# Mutating a helical minibinder against a mycobacterial STAS domain

The starting design was a 64-residue minibinder whose two helices lay against a STAS domain-containing protein from Mycobacteriaceae.

Target sequence: MHVTSPTAPMTAGRGHTASFATRWLPQSAAVITVHGELDAASAPAFATYAMRHTFHTRRLVIDLTGVEFFGTAGLAALEDLDGRCSAKSVAWGLTSCPAVDRLLRLSTATLPVYPTVSKALTELDAKAARSLQLVPQPR

Starting binder sequence: SDDLVRELKEYIDAERKYYRKRIRNSPNPEEVDKLLEFFPRAIRRLIRNLLERIEERERKRRRR

All structures and effects on binding described here came from computational prediction, not from experiments.

On the binder's first helix, E7, L8 and Y11 gathered around target L106, E15 met the target's F69 to T72 stretch, and Y18, Y19 and R22 surrounded target D39. The second helix ran from target A40, past T72 and E79, to T108. Each variant was compared with its parent, the best design up to that point. Mutations always refer to the binder.

## E15->N + Y18->H + F38->Q + R53->K

Binder E15 hydrogen-bonded to target T72, and Y18 to target D39. F38 touched target A40, T72 and A73, while R53 bonded to the backbone of target R105.

The combination was predicted to be neutral and was not kept. H18 preserved the tyrosine's contacts, but the shorter N15 reached only target F69, and Q38 only A40. K53 bonded to the target S107 backbone. Binder Y19 lost its contacts while K21 gained a salt bridge to target E37, so gains may have offset losses.

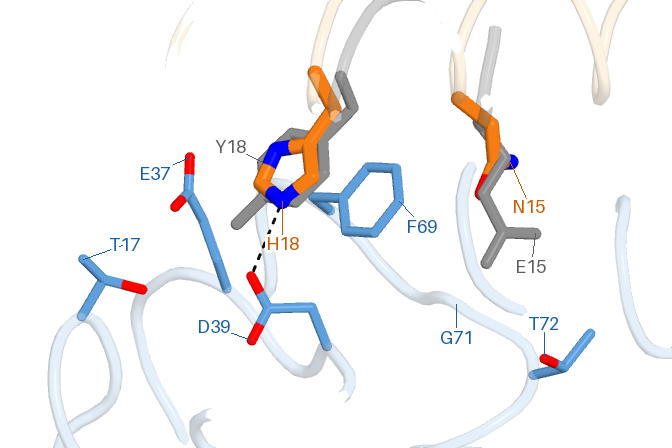
Y18->H and E15->N near target E37, D39, F69 and T72, with old side chains gray, new ones orange and target residues blue. Each close-up shows one of several predicted models, with close polar atoms joined by dashes; some don't hold up in repeat predictions, and the text doesn't count them.

## N49->I

N49, on the binder's second helix, rested against target T108.

Isoleucine was predicted to boost binding, and this variant became the parent. I49 lay against target S107, where a nonpolar side chain may be easier to bury than an amide. Contacts also shifted elsewhere: binder E31 gained a hydrogen bond to target H16, while F38 and A42 left target T72. The benefit may therefore not have been purely local.

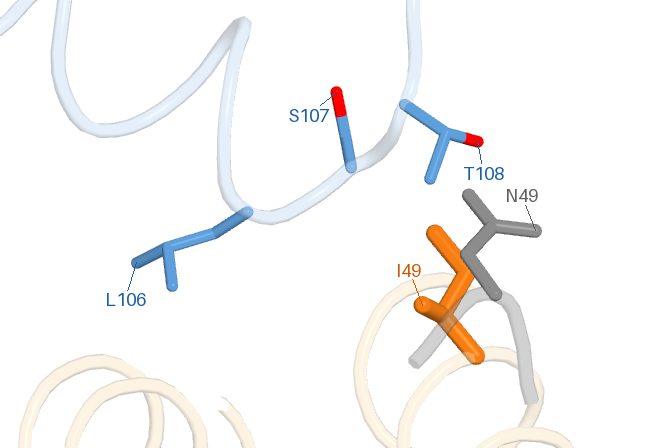
N49->I beside target L106, S107 and T108.

## Y18->V + R22->K + E31->T + L35->I

Binder Y18 and R22 both engaged target E37 and D39, through hydrogen bonds and salt bridges respectively. E31 bonded to target H16, and L35 touched target A41.

The result was a large predicted loss, with no reliable placement of the binder. Valine cannot make the tyrosine's hydrogen bonds, and lysine keeps arginine's charge without its reach, so the hold on the acidic loop may have suffered.

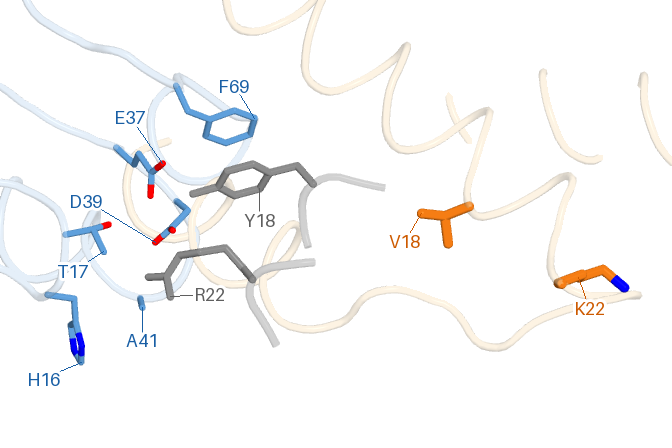
R22->K and Y18->V laid onto the parent's pose, near target E37, D39 and F69.

## Y11->V + R22->H + E31->W

Binder Y11 sat against target R102, L103 and L106 and hydrogen-bonded to the F70 backbone. R22 paired with target E37 and D39, and E31 with target H16.

This variant was expected to be a much weaker binder, and its position on the target was uncertain. Valine would probably leave the tyrosine's niche underfilled, and a mostly uncharged histidine is a poor substitute in salt bridges. Neither explanation was tested separately.

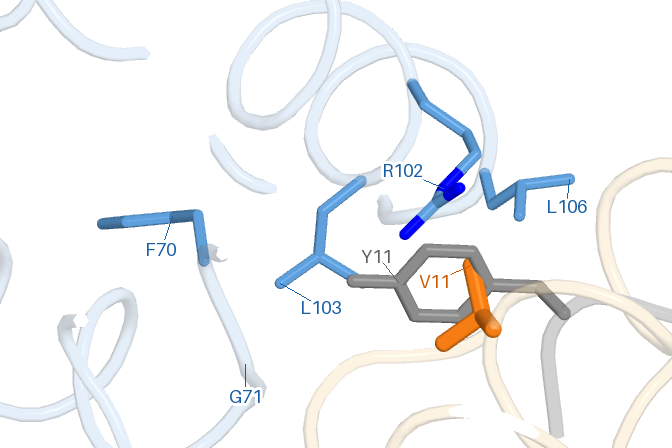
Y11->V among target F70, R102, L103 and L106.

## L4->F + R22->Q + E31->D

Near the binder's N-terminus, L4 touched target L106. R22 and E31 held the target's acidic pair and H16, respectively.

Together these mutations were predicted to diminish binding sharply, and no dependable complex emerged. Glutamine removed the charge facing target E37 and D39, a plausible cause, although the bulkier F4 or shorter D31 could have contributed.

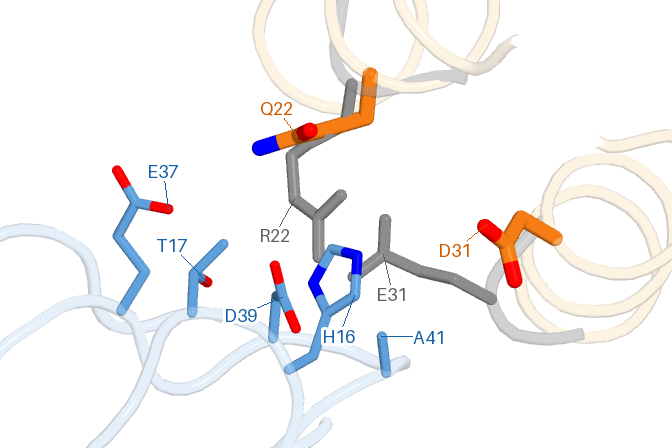
R22->Q and E31->D near target H16, E37 and D39.

## E7->G + Y18->L + R22->V + R45->E

Binder E7 formed a salt bridge with target R105, and R45 with target E79. Y18 and R22 shared target E37 and D39.

The set was predicted to be highly deleterious. Without a trustworthy docked structure, only chemistry suggests why: all these positions lost their polar pairing, E45 would face a like charge, and glycine tends to destabilize helices.

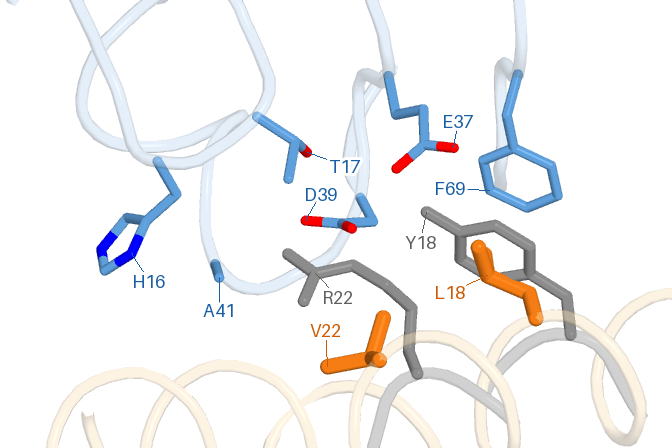
Y18->L and R22->V superimposed on the parent's pose, near target E37, D39 and F69.

## L4->V + F38->L + I49->E + R53->V

Binder L4 touched target L106, F38 touched A40, and I49 touched S107. R53 only grazed target R105, L106 and T108.

A large loss was predicted, and the binding arrangement was left unresolved. Smaller side chains at 4 and 38 may have loosened the fit, while E49 put a charge where a nonpolar residue had been favored.

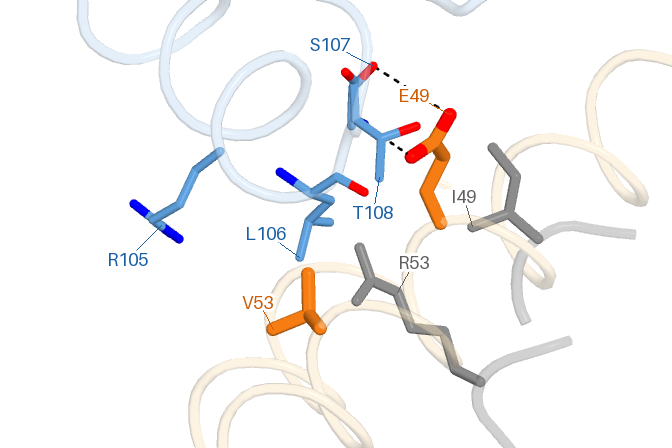
I49->E and R53->V beside target R105 through T108.

## E15->Y + Y18->K + L35->R

Binder E15 lay along target F69 and G71 and hydrogen-bonded to T72. Y18 contacted target E37, D39 and F69, and L35 met target A41.

These changes were predicted to be very harmful, leaving no credible pose. Tyrosine may be too bulky at 15, and any attraction of K18 to the acidic loop was evidently insufficient to rescue the combination.

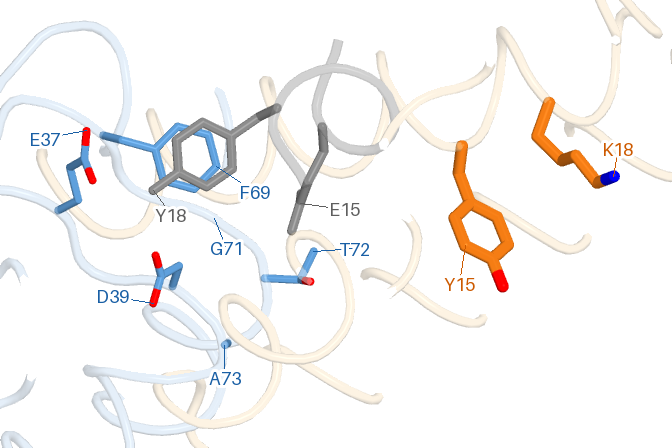
E15->Y and Y18->K overlaid on the parent's pose, near target D39, F69 and T72.

## L8->I

Binder L8 leaned on target L106.

The swap was predicted to be harmless but no improvement, so leucine stayed. I8 touched the same target residue, as might be expected from a side chain of equal size and similar hydrophobicity.

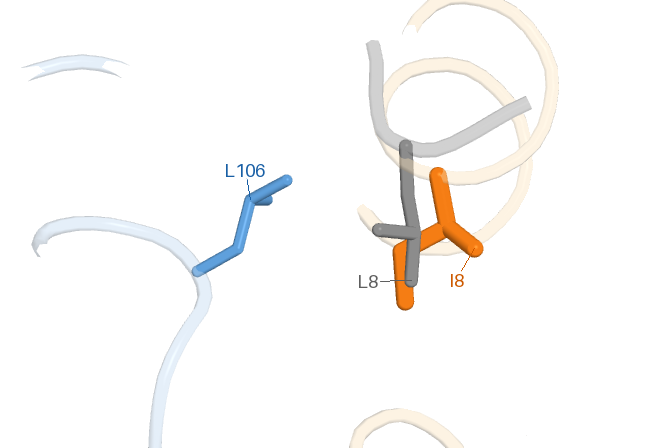
L8->I next to target L106.

## E7->W + Y11->W + E15->S + E31->H

Binder E7 paired with target R105, and Y11 bridged the target's F70 backbone and the helix bearing L106. E15 bonded to target T72, and E31 to target H16.

Binding was predicted to diminish greatly, and the binder could not be placed with confidence. Tryptophan lacks the hydroxyl of Y11 and might crowd its niche, but the other mutations prevent assigning blame.

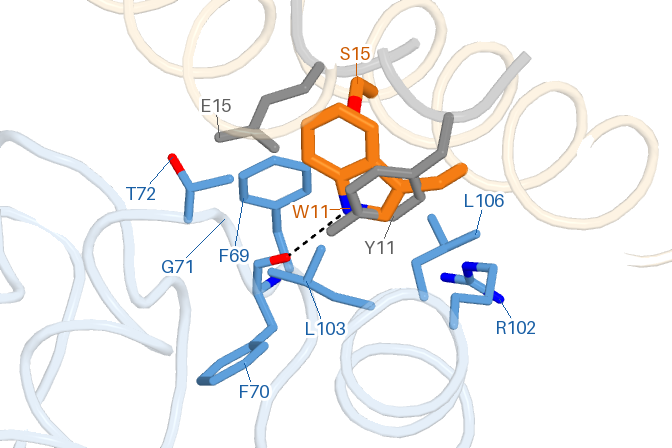
Y11->W and E15->S near target F70, T72, L103 and L106.

## E7->K + K34->R + L46->V

Besides its salt bridge to target R105, binder E7 touched L106. Binder K34 contacted target A41, and L46 contacted target T72.

The variant was expected to be a far weaker binder, with no well-defined complex. K7 could be repelled by target R105, and the shorter, β-branched V46 might weaken both the packing and its own helix.

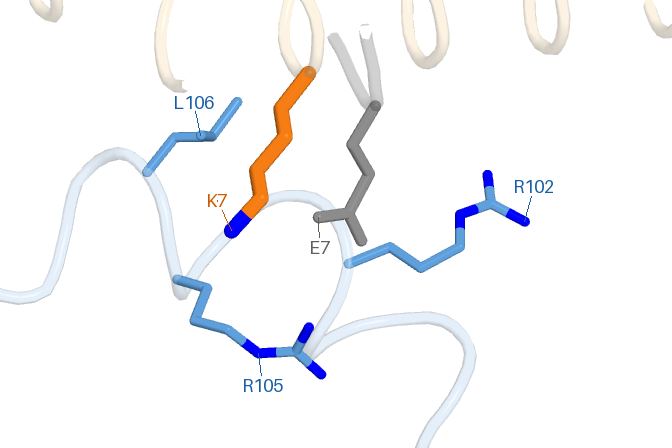
E7->K facing target R102, R105 and L106.

## Y18->V

Binder Y18 hydrogen-bonded to target E37 and D39 and rested its ring against F69.

On its own, valine was predicted to be deleterious. It still touched target D39 and F69 but made no hydrogen bonds, and neighboring binder Y19 lost its bond to the target A40 backbone. Nonpolar contact alone thus seemed insufficient here. The predicted loss was smaller than when R22->K + E31->T + L35->I accompanied this mutation, suggesting that those had added a cost.

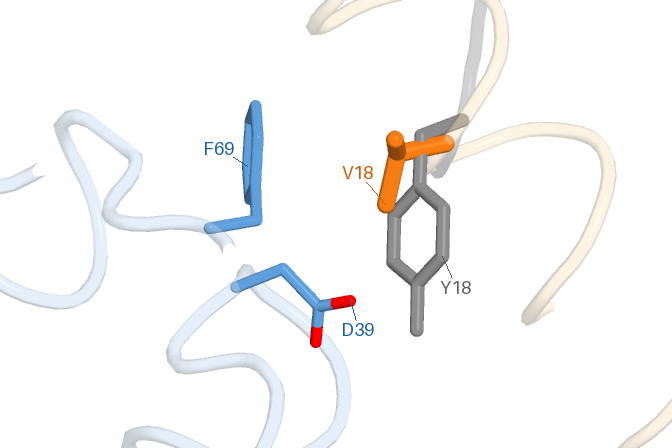
Y18->V near target D39 and F69, with the old binder laid onto the new pose.

## L8->Y + A14->I + Y18->H

Binder L8 touched target L106, A14 had no persistent target contact, and Y18 engaged target E37, D39 and F69.

This trio gave a large predicted gain and became the parent. Y8 kept the contact with target L106 and added a hydrogen bond to its backbone. I14 reached target R102, whose long side chain offers some nonpolar surface. H18 retained the hydrogen bond to target D39 that valine could not make, and binder F38 and A42 returned to target T72. The added contacts at 8 and 14 are plausible causes, but none of the mutations was tested alone.

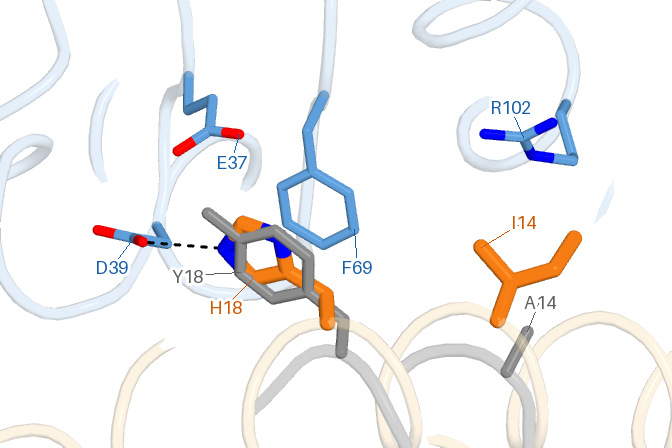
Y18->H and A14->I with target E37, D39, F69 and R102.

## N25->E

N25, at the end of the binder's first helix, made no steady contact with the target.

The predicted effect was neutral, and the parent was retained. E25 also stayed clear of the target, probably leaving its charge in solvent.

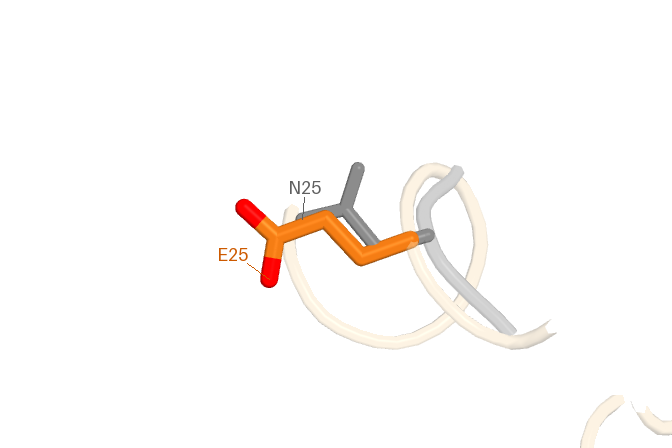
N25->E, with no target residue close enough to be drawn.

## E15->L + N25->E + P27->G + A42->S

Binder E15 touched target F69 and G71 and hydrogen-bonded to T72, which binder A42 also contacted. N25 and the loop residue P27 were away from the interface.

The combination was predicted to be beneficial and was carried forward. L15 gave up the bonds to target T72 but stayed against F69, while S42 supplied a hydrogen bond to T72 from the other helix. Binder Y19 gained contact with target F69, L46 with T72, and I49 with S107. Trading a partly buried charge for leucine, while giving the threonine another polar partner, may have helped. N25->E alone had been predicted to be neutral, and contacts did not reveal any role for G27.

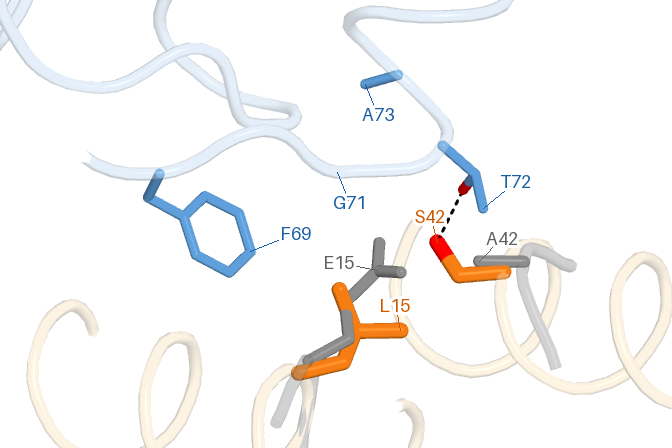
E15->L and A42->S around target F69, G71, T72 and A73.

## N28->D

N28 sat in the loop between the binder's helices, without a lasting target contact.

Aspartate was predicted to be neither helpful nor harmful and was not adopted. D28 merely brushed target H16. Binder I49 and R53 lost their contacts with target S107 and T108, which suggests that those contacts were marginal.

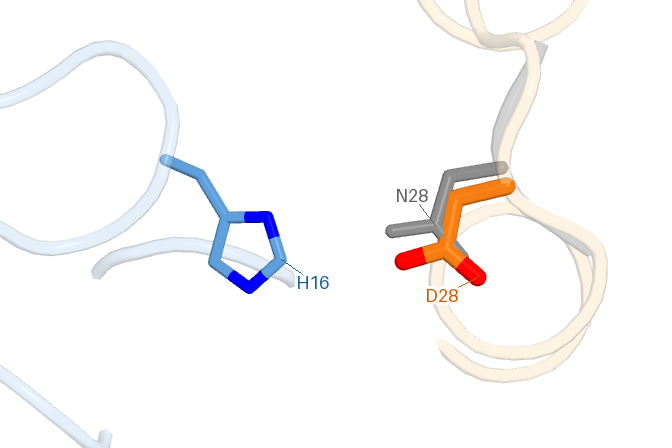
N28->D near target H16.

## R53->K

Binder R53, far along the second helix, lay against target T108.

The prediction showed neither gain nor loss, so arginine remained. K53 hydrogen-bonded to the backbone of target R105 and L106. Such bonds at an exposed edge compete with water and may add little.

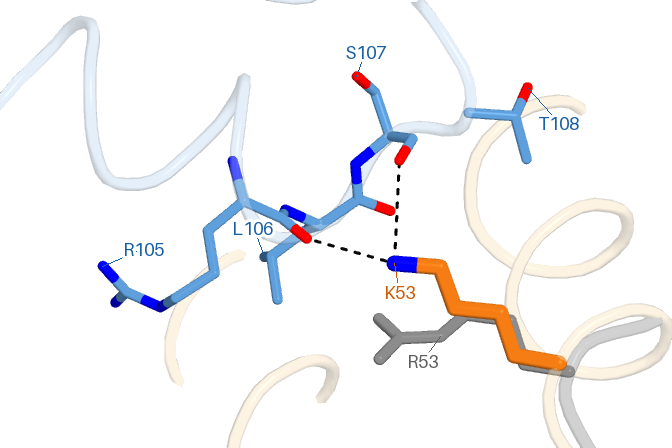
R53->K beside target R105, L106, S107 and T108.

## The final design

The best design carried L8->Y + A14->I + E15->L + Y18->H + N25->E + P27->G + A42->S + N49->I. It was expected to be a much stronger binder than the starting design, and its interface was modelled with confidence.

Final binder sequence: SDDLVREYKEYIDILRKHYRKRIRESGNPEEVDKLLEFFPRSIRRLIRILLERIEERERKRRRR

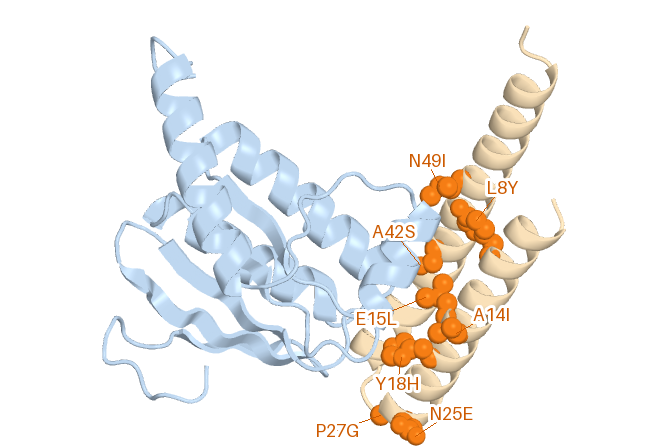
The final complex, with the target pale blue, the binder pale orange and side chains that differ from the start as orange spheres.

## What this target wants from a binder

Around target R102, L103 and L106, the predictions favored large side chains with hydrophobic surface: binder Y8, Y11 and I14, with the tyrosines also bonding to target backbone. Further along, isoleucine was preferred to asparagine at binder position 49.

At the acidic loop containing target E37 and D39, they favored a hydrogen-bonding ring, histidine or tyrosine, at binder position 18, with Y19 and R22 alongside. Around target F69 and T72, the preferred combination was binder L15 and S42, supported by F38 and L46. Binder positions 25, 28 and 53 tolerated the substitutions tested singly.

The predictions argued most directly against valine at 18. Every variant that replaced binder Y11 or R22 brought a large predicted loss, as did those placing like charges opposite target R105 or E79. Those variants all carried several mutations, so they support keeping these residues and avoiding charge clashes without establishing the cost of any single change.